# Mutational analysis of a minibinder against a COQ10 START domain protein

The target was the coenzyme Q-binding protein COQ10 START domain-containing protein from Alphaproteobacteria.

Target sequence: MAEYHFNKVLPYSLEVLFNIIKDVDHYNEFLPGIEASETYDHEDAHFTGKLTIAYKALKQTYQSRVIFKKEAHSAYVRSTAIDGPFHHLKSYWDLNSIGGDQQSCEVNLTLNFDFKNILIKKLLTPYLDKGAHSMIDAFEQRAFELTQRNTICL

Starting binder sequence: VKLSDEEEYSYRMAGLSEIYEREGENSPAAREAIAQLKAFTAGFPEEERDEMFRHAVQRMLNQ

All structures and changes in binding were computational predictions, and none was checked by experiment.

## Design 1

The starting binder, the first reference, received S to G at position 17, F to I at position 53 and L to Q at position 61. In helix 1, S17 had hydrogen-bonded to target N117 and touched L119. In helix 3, F53 had rested on target L123, and L61 on target P85, I120 and L124.

In short, predicted binding was far worse. No reliable binding pose emerged. A polar glutamine among nonpolar residues, a helix-weakening glycine and a smaller side chain at position 53 could each have contributed.

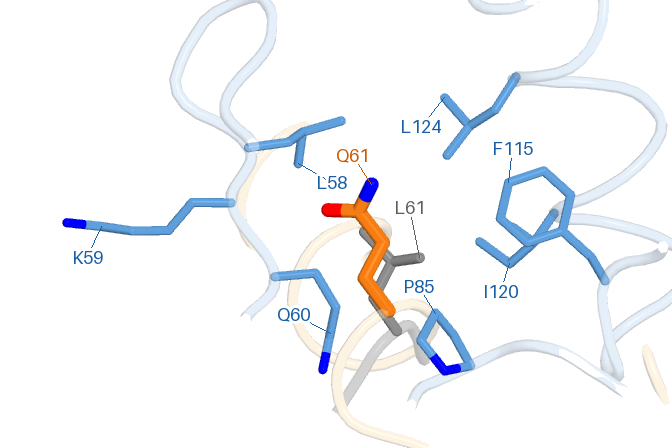
L to Q at position 61, overlaid on the reference pose, with the old side chain in gray, the new one in orange and target residues, including P85, F115, I120 and L124, in blue. These views use one predicted model apiece and draw its polar contacts as dashes; a bond that most other predictions lack is treated as absent in the text.

## Design 2

The mutations were S to Q at position 17, E to V at position 21 and M to H at position 60. S17 had contacted target N117 and L119, E21 had touched target I118, and M60 had lain against target L119 and I120.

With these in place, predicted binding fell sharply. The binder could not be placed with confidence. Histidine plausibly suited the aliphatic surface less well than flexible methionine, although its effect was not isolated.

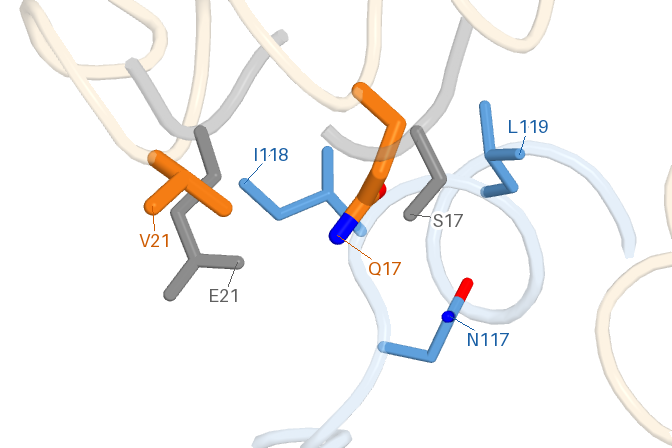
S to Q at position 17 and E to V at position 21, beside target N117, I118 and L119.

## Design 3

This design combined F to I at position 53 with Q to E at position 58. F53 had contacted target L123, and Q58 had hydrogen-bonded to the backbone of target K59.

After these mutations, the complex was expected to form far less readily, and its geometry was uncertain. Unlike glutamine, a charged glutamate side chain cannot donate a hydrogen bond, and isoleucine may have fallen short of target L123.

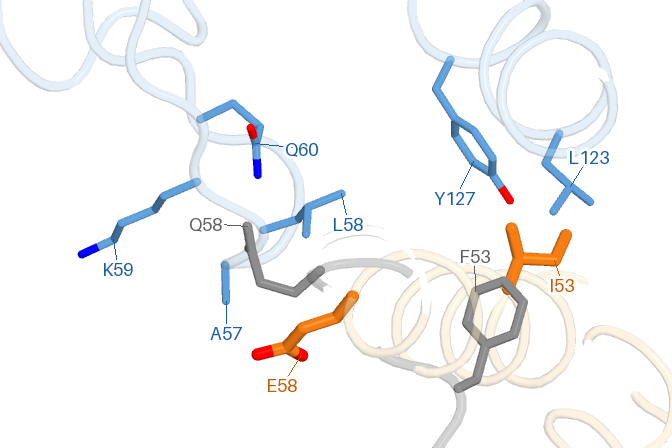
Q to E at position 58 and F to I at position 53, with target L58, K59, L123 and Y127.

## Design 4

The binder received Y to V at position 20 and Q to S at position 58. Y20 had covered target I118 and L119, while Q58 had reached the main chain of target K59.

Introduced into the reference, the pair severely impaired modelled binding. No dependable arrangement of the complex was found. Both replacements were shorter and may have failed to span the gap to the target.

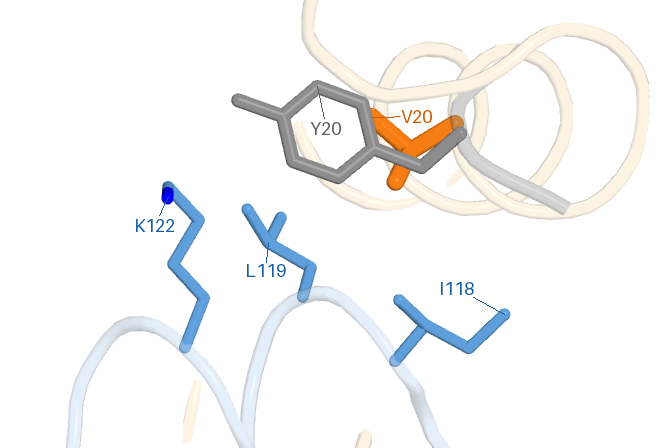
Y to V at position 20, near target I118, L119 and K122.

## Design 5

The mutations were Y to D at position 20, E to D at position 25 and R to F at position 54. Y20 had rested on target I118 and L119, the loop residue E25 had formed a salt bridge with target K122, and R54 had only grazed target K56, A57 and L58.

Relative to the reference, this was predicted to be a much poorer binder. Its contacts could not be assigned. Placing a charged aspartate against hydrophobic side chains was one likely cost, but the mutations could not be judged separately.

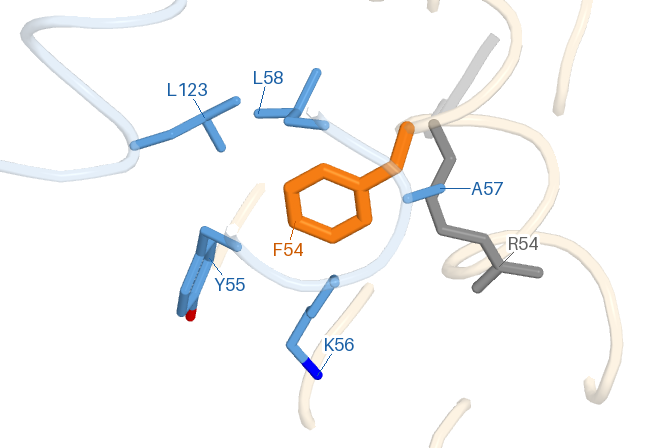
R to F at position 54, with target Y55, K56, A57, L58 and L123.

## Design 6

This design paired S to M at position 17 with E to W at position 25. S17 had hydrogen-bonded to target N117, and E25 had paired with target K122.

Of the two binders, variant and reference, the variant was computed to bind far more weakly. It adopted no convincing pose. Methionine lacks the serine hydroxyl and may have crowded target N117 and L119, while the bulky tryptophan may have fitted the loop poorly.

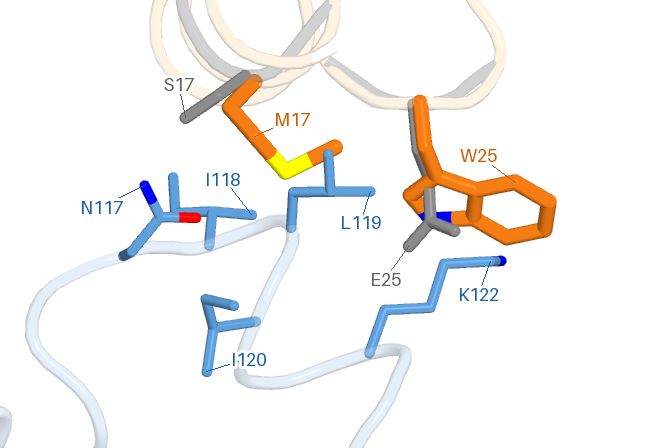
E to W at position 25 and S to M at position 17, overlaid on the reference pose beside target N117, L119 and K122.

## Design 7

The binder received R to Y at position 12 and R to Y at position 54. R12 had made no lasting contact with the target, and R54 had brushed target K56, A57 and L58.

In a word, predicted binding was better, and this design became the reference. Y54 settled against target K56, A57 and L58, binder V57 gained contact with target L124, and Y12 remained unengaged. The ring probably offered a broader packing surface and removed a positive charge near target K56, although an indirect contribution from Y12 could not be excluded.

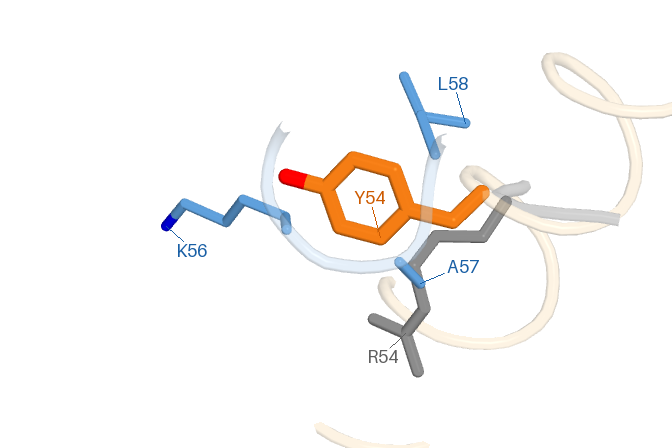
R to Y at position 54, beside target K56, A57 and L58.

## Design 8

The reference, now carrying Y12 and Y54, received Y to E at position 54 and Q to M at position 58. Y54 had lain across target K56, A57 and L58, and Q58 had bonded to the backbone of target K59.

With both mutations present, computed binding dropped steeply. E54 touched only target K56 and A57, and M58 met target L58 without the hydrogen bond. Binder V57 and L61 lost target L124, and binder E25 no longer packed against target K122. Removing both ring and amide probably loosened the seating of helix 3.

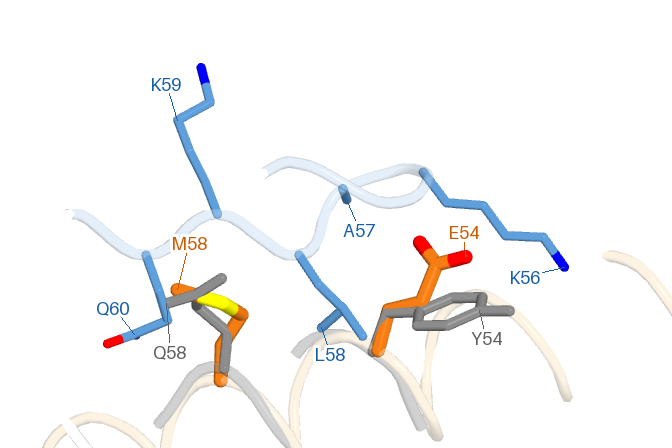
Y to E at position 54 and Q to M at position 58, along target K56 through Q60.

## Design 9

The mutations were Y to F at position 20 and Y to L at position 54. In the reference, Y20 had contacted target I118, L119 and K122, and Y54 had contacted target K56, A57 and L58.

The mutated binder was predicted to form the complex much less readily. F20 kept the same partners, L54 met target Y55, K56, L58 and Y127, and binder F53 also reached Y127. However, binder E21, M60 and L61 lost target I118, L119 and L124, respectively. The binder may have shifted away from its hydrophobic patch, but the contacts did not fully explain so large a decline.

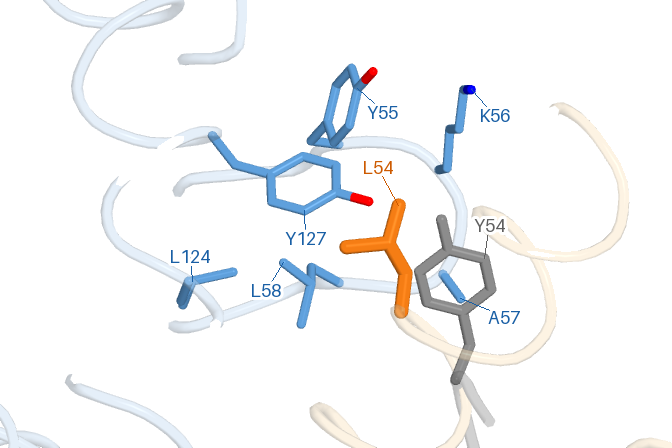
Y to L at position 54, with target Y55, K56, L58 and Y127.

## Design 10

This design combined E to N at position 21, E to A at position 25 and Q to H at position 58. The original residues had engaged target I118, K122 and the K59 backbone, respectively.

Placed in the reference, the mutations greatly weakened predicted binding. N21 and A25 scarcely reached their former partners. H58 retained the backbone hydrogen bond and leaned on target L58 and K59, while binder Y54 gained target Y55 and binder L61 lost target L124. Reduced packing at target I118 and L124 may have outweighed the additions.

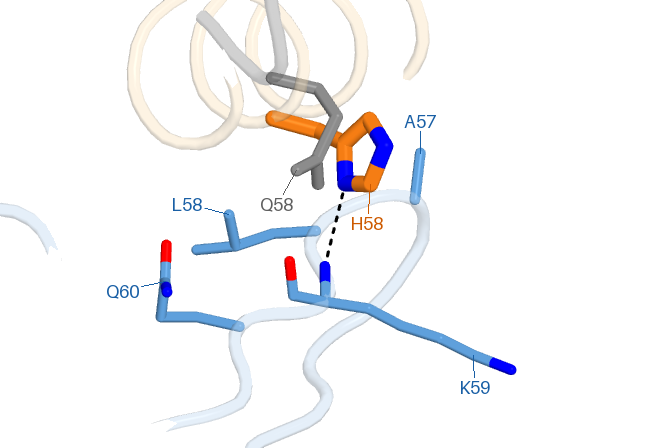
Q to H at position 58, beside target A57, L58, K59 and Q60.

## Design 11

The binder received E to W at position 25, L to N at position 61 and N to Y at position 62. E25 had paired with target K122, L61 had sat among target Q60, P85, I120 and L124, and N62 had lightly touched target Q60.

Compared with the reference, the result was a far poorer binder in the prediction. No trustworthy pose was obtained. As in design 1, a polar amide had replaced leucine at a largely nonpolar site, a plausible shared cause.

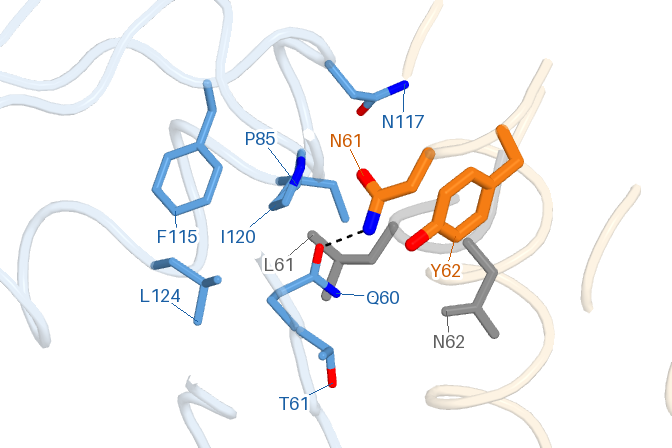
L to N at position 61 and N to Y at position 62, with target Q60, P85, F115, I120 and L124.

## Design 12

The mutations were M to W at position 13 and L to F at position 16. Both original helix 1 residues had pressed against target L119.

Set against the reference, the variant was expected to bind much more weakly. Its position on the target was unresolved. Since both replacements were hydrophobic, shape was the likelier problem: rigid rings may not have fitted around target L119.

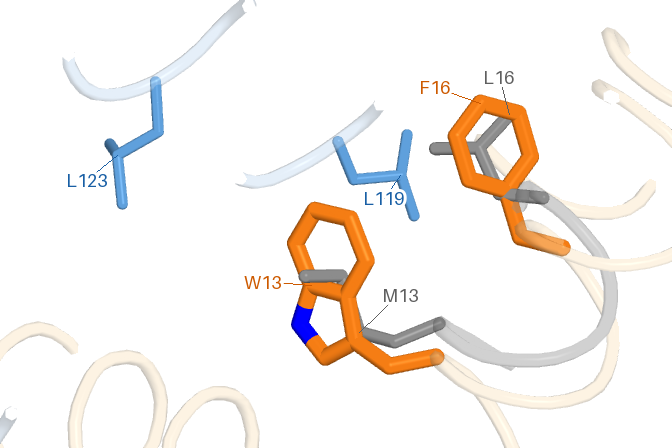
M to W at position 13 and L to F at position 16, near target L119 and L123.

## Design 13

This design paired Y to E at position 20 with Q to I at position 58. Y20 had covered target I118, L119 and K122, and Q58 had hydrogen-bonded to the target K59 backbone.

Put briefly, the computed outcome was far worse. The complex could not be modelled reliably. Any attraction between glutamate and target K122 apparently failed to offset the loss of the ring and of a hydrogen-bonding side chain at position 58.

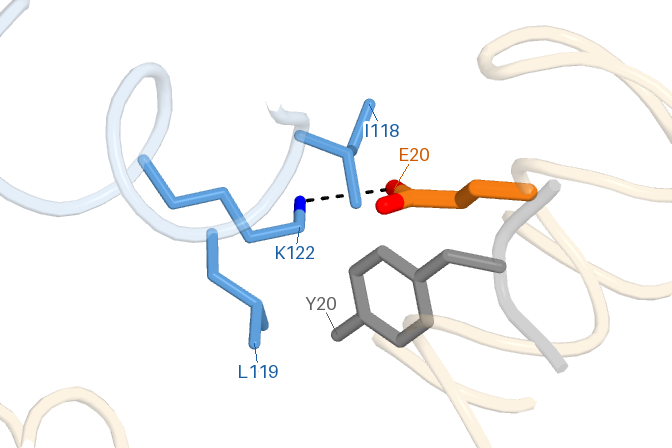
Y to E at position 20, with target I118, L119 and K122.

## Design 14

The binder received M to I at position 13, L to W at position 16 and L to H at position 61. M13 and L16 had shared target L119, and L61 had contacted target Q60, P85, I120 and L124.

With these three in place, modelled binding declined markedly, leaving no credible pose. Altered shapes in helix 1 and a polar ring in helix 3 may have disturbed hydrophobic packing on both helices.

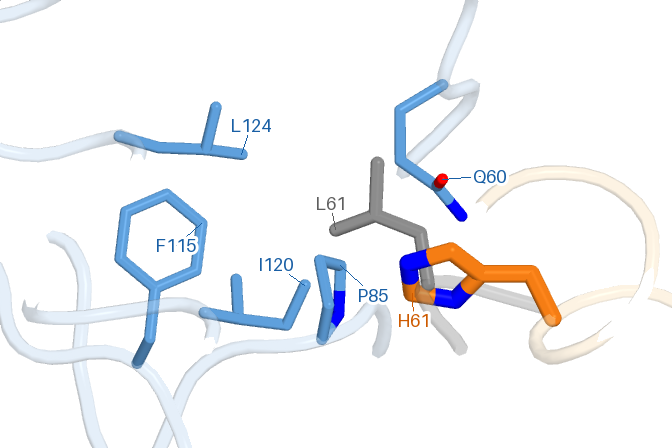
L to H at position 61, overlaid on the reference pose among target Q60, P85, F115, I120 and L124.

## Design 15

The mutations were Y to I at position 20 and E to A at position 25. Y20 had touched target I118, L119 and K122, and E25 had formed the salt bridge to that lysine.

After these changes, the complex was predicted to form less readily, though the loss was milder than the earlier ones. I20 kept target I118 and L119 but lost K122, which A25 touched without a charge pair. Isoleucine probably preserved part of the tyrosine's hydrophobic role, although the cost could not be apportioned between the mutations.

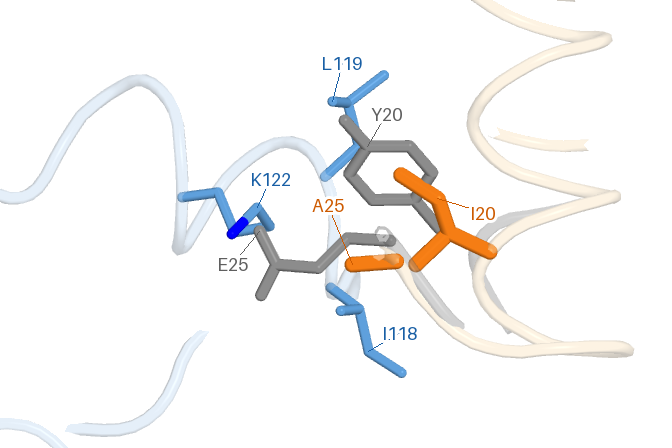
Y to I at position 20 and E to A at position 25, beside target I118, L119 and K122.

## Design 16

This design combined S to E at position 4, E to P at position 25 and N to D at position 62. S4 had lacked any stable target contact, E25 had paired with target K122, and N62 had skimmed target Q60.

Added to the reference, the mutations boosted predicted binding, and all three were kept. D62 hydrogen-bonded to target Q60, whereas E4 and P25 made no persistent contact. Binder L61 gained target L58, and binder V57 lost target L124. The salt bridge was therefore dispensable here. The new hydrogen bond, a stiffer loop or both may have helped, but no mutation was tested alone.

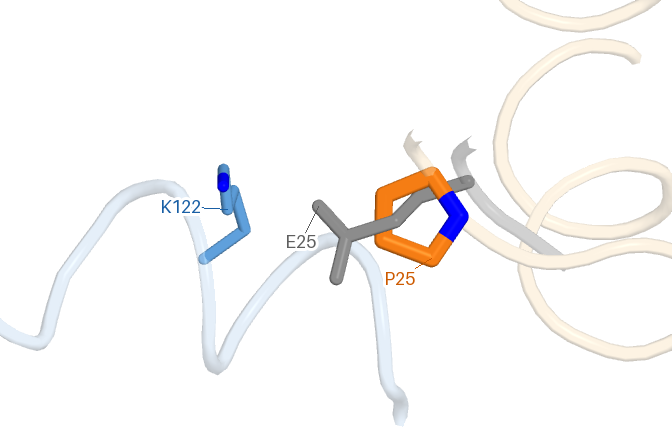
E to P at position 25, near target K122.

## Final design and interface preferences

Design 16 was the best overall and was predicted to bind far better than the starting binder, with a confidently modelled interface. It carried Y12 and Y54 from design 7, together with E4, P25 and D62.

Final binder sequence: VKLEDEEEYSYYMAGLSEIYEREGPNSPAAREAIAQLKAFTAGFPEEERDEMFYHAVQRMLDQ

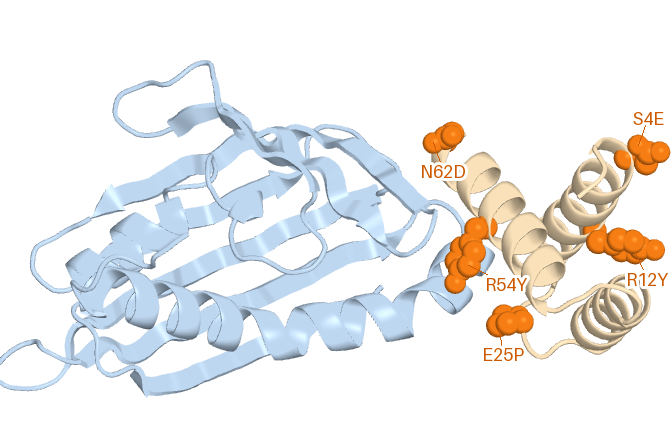
The final complex, with the target in pale blue, the binder in pale orange and side chains that differ from the start as orange spheres.

The predictions favored closely fitted hydrophobic packing around target I118, L119 and I120. In binder helix 1, this meant flexible, nonaromatic M13 and L16, a small S17 hydrogen-bonding to target N117, an aromatic Y20, and an E21 long enough to reach target I118. In helix 3, nonpolar F53, V57, M60 and L61 extended the coverage to target L58, P85, F115, L123 and L124. Along target K56 through Q60, the preferred binder residues were a tyrosine at position 54, a backbone-bonding glutamine at 58 and a hydrogen-bond acceptor such as aspartate at 62. Loop position 25 did not require a charge.

Because mutations were always combined, these preferences remained inferences. On that basis, the predictions favored avoiding polar residues at binder positions 60 and 61, small or acidic residues at 20, bulky rings at 13 and 16, and replacement of S17, Y54 or Q58.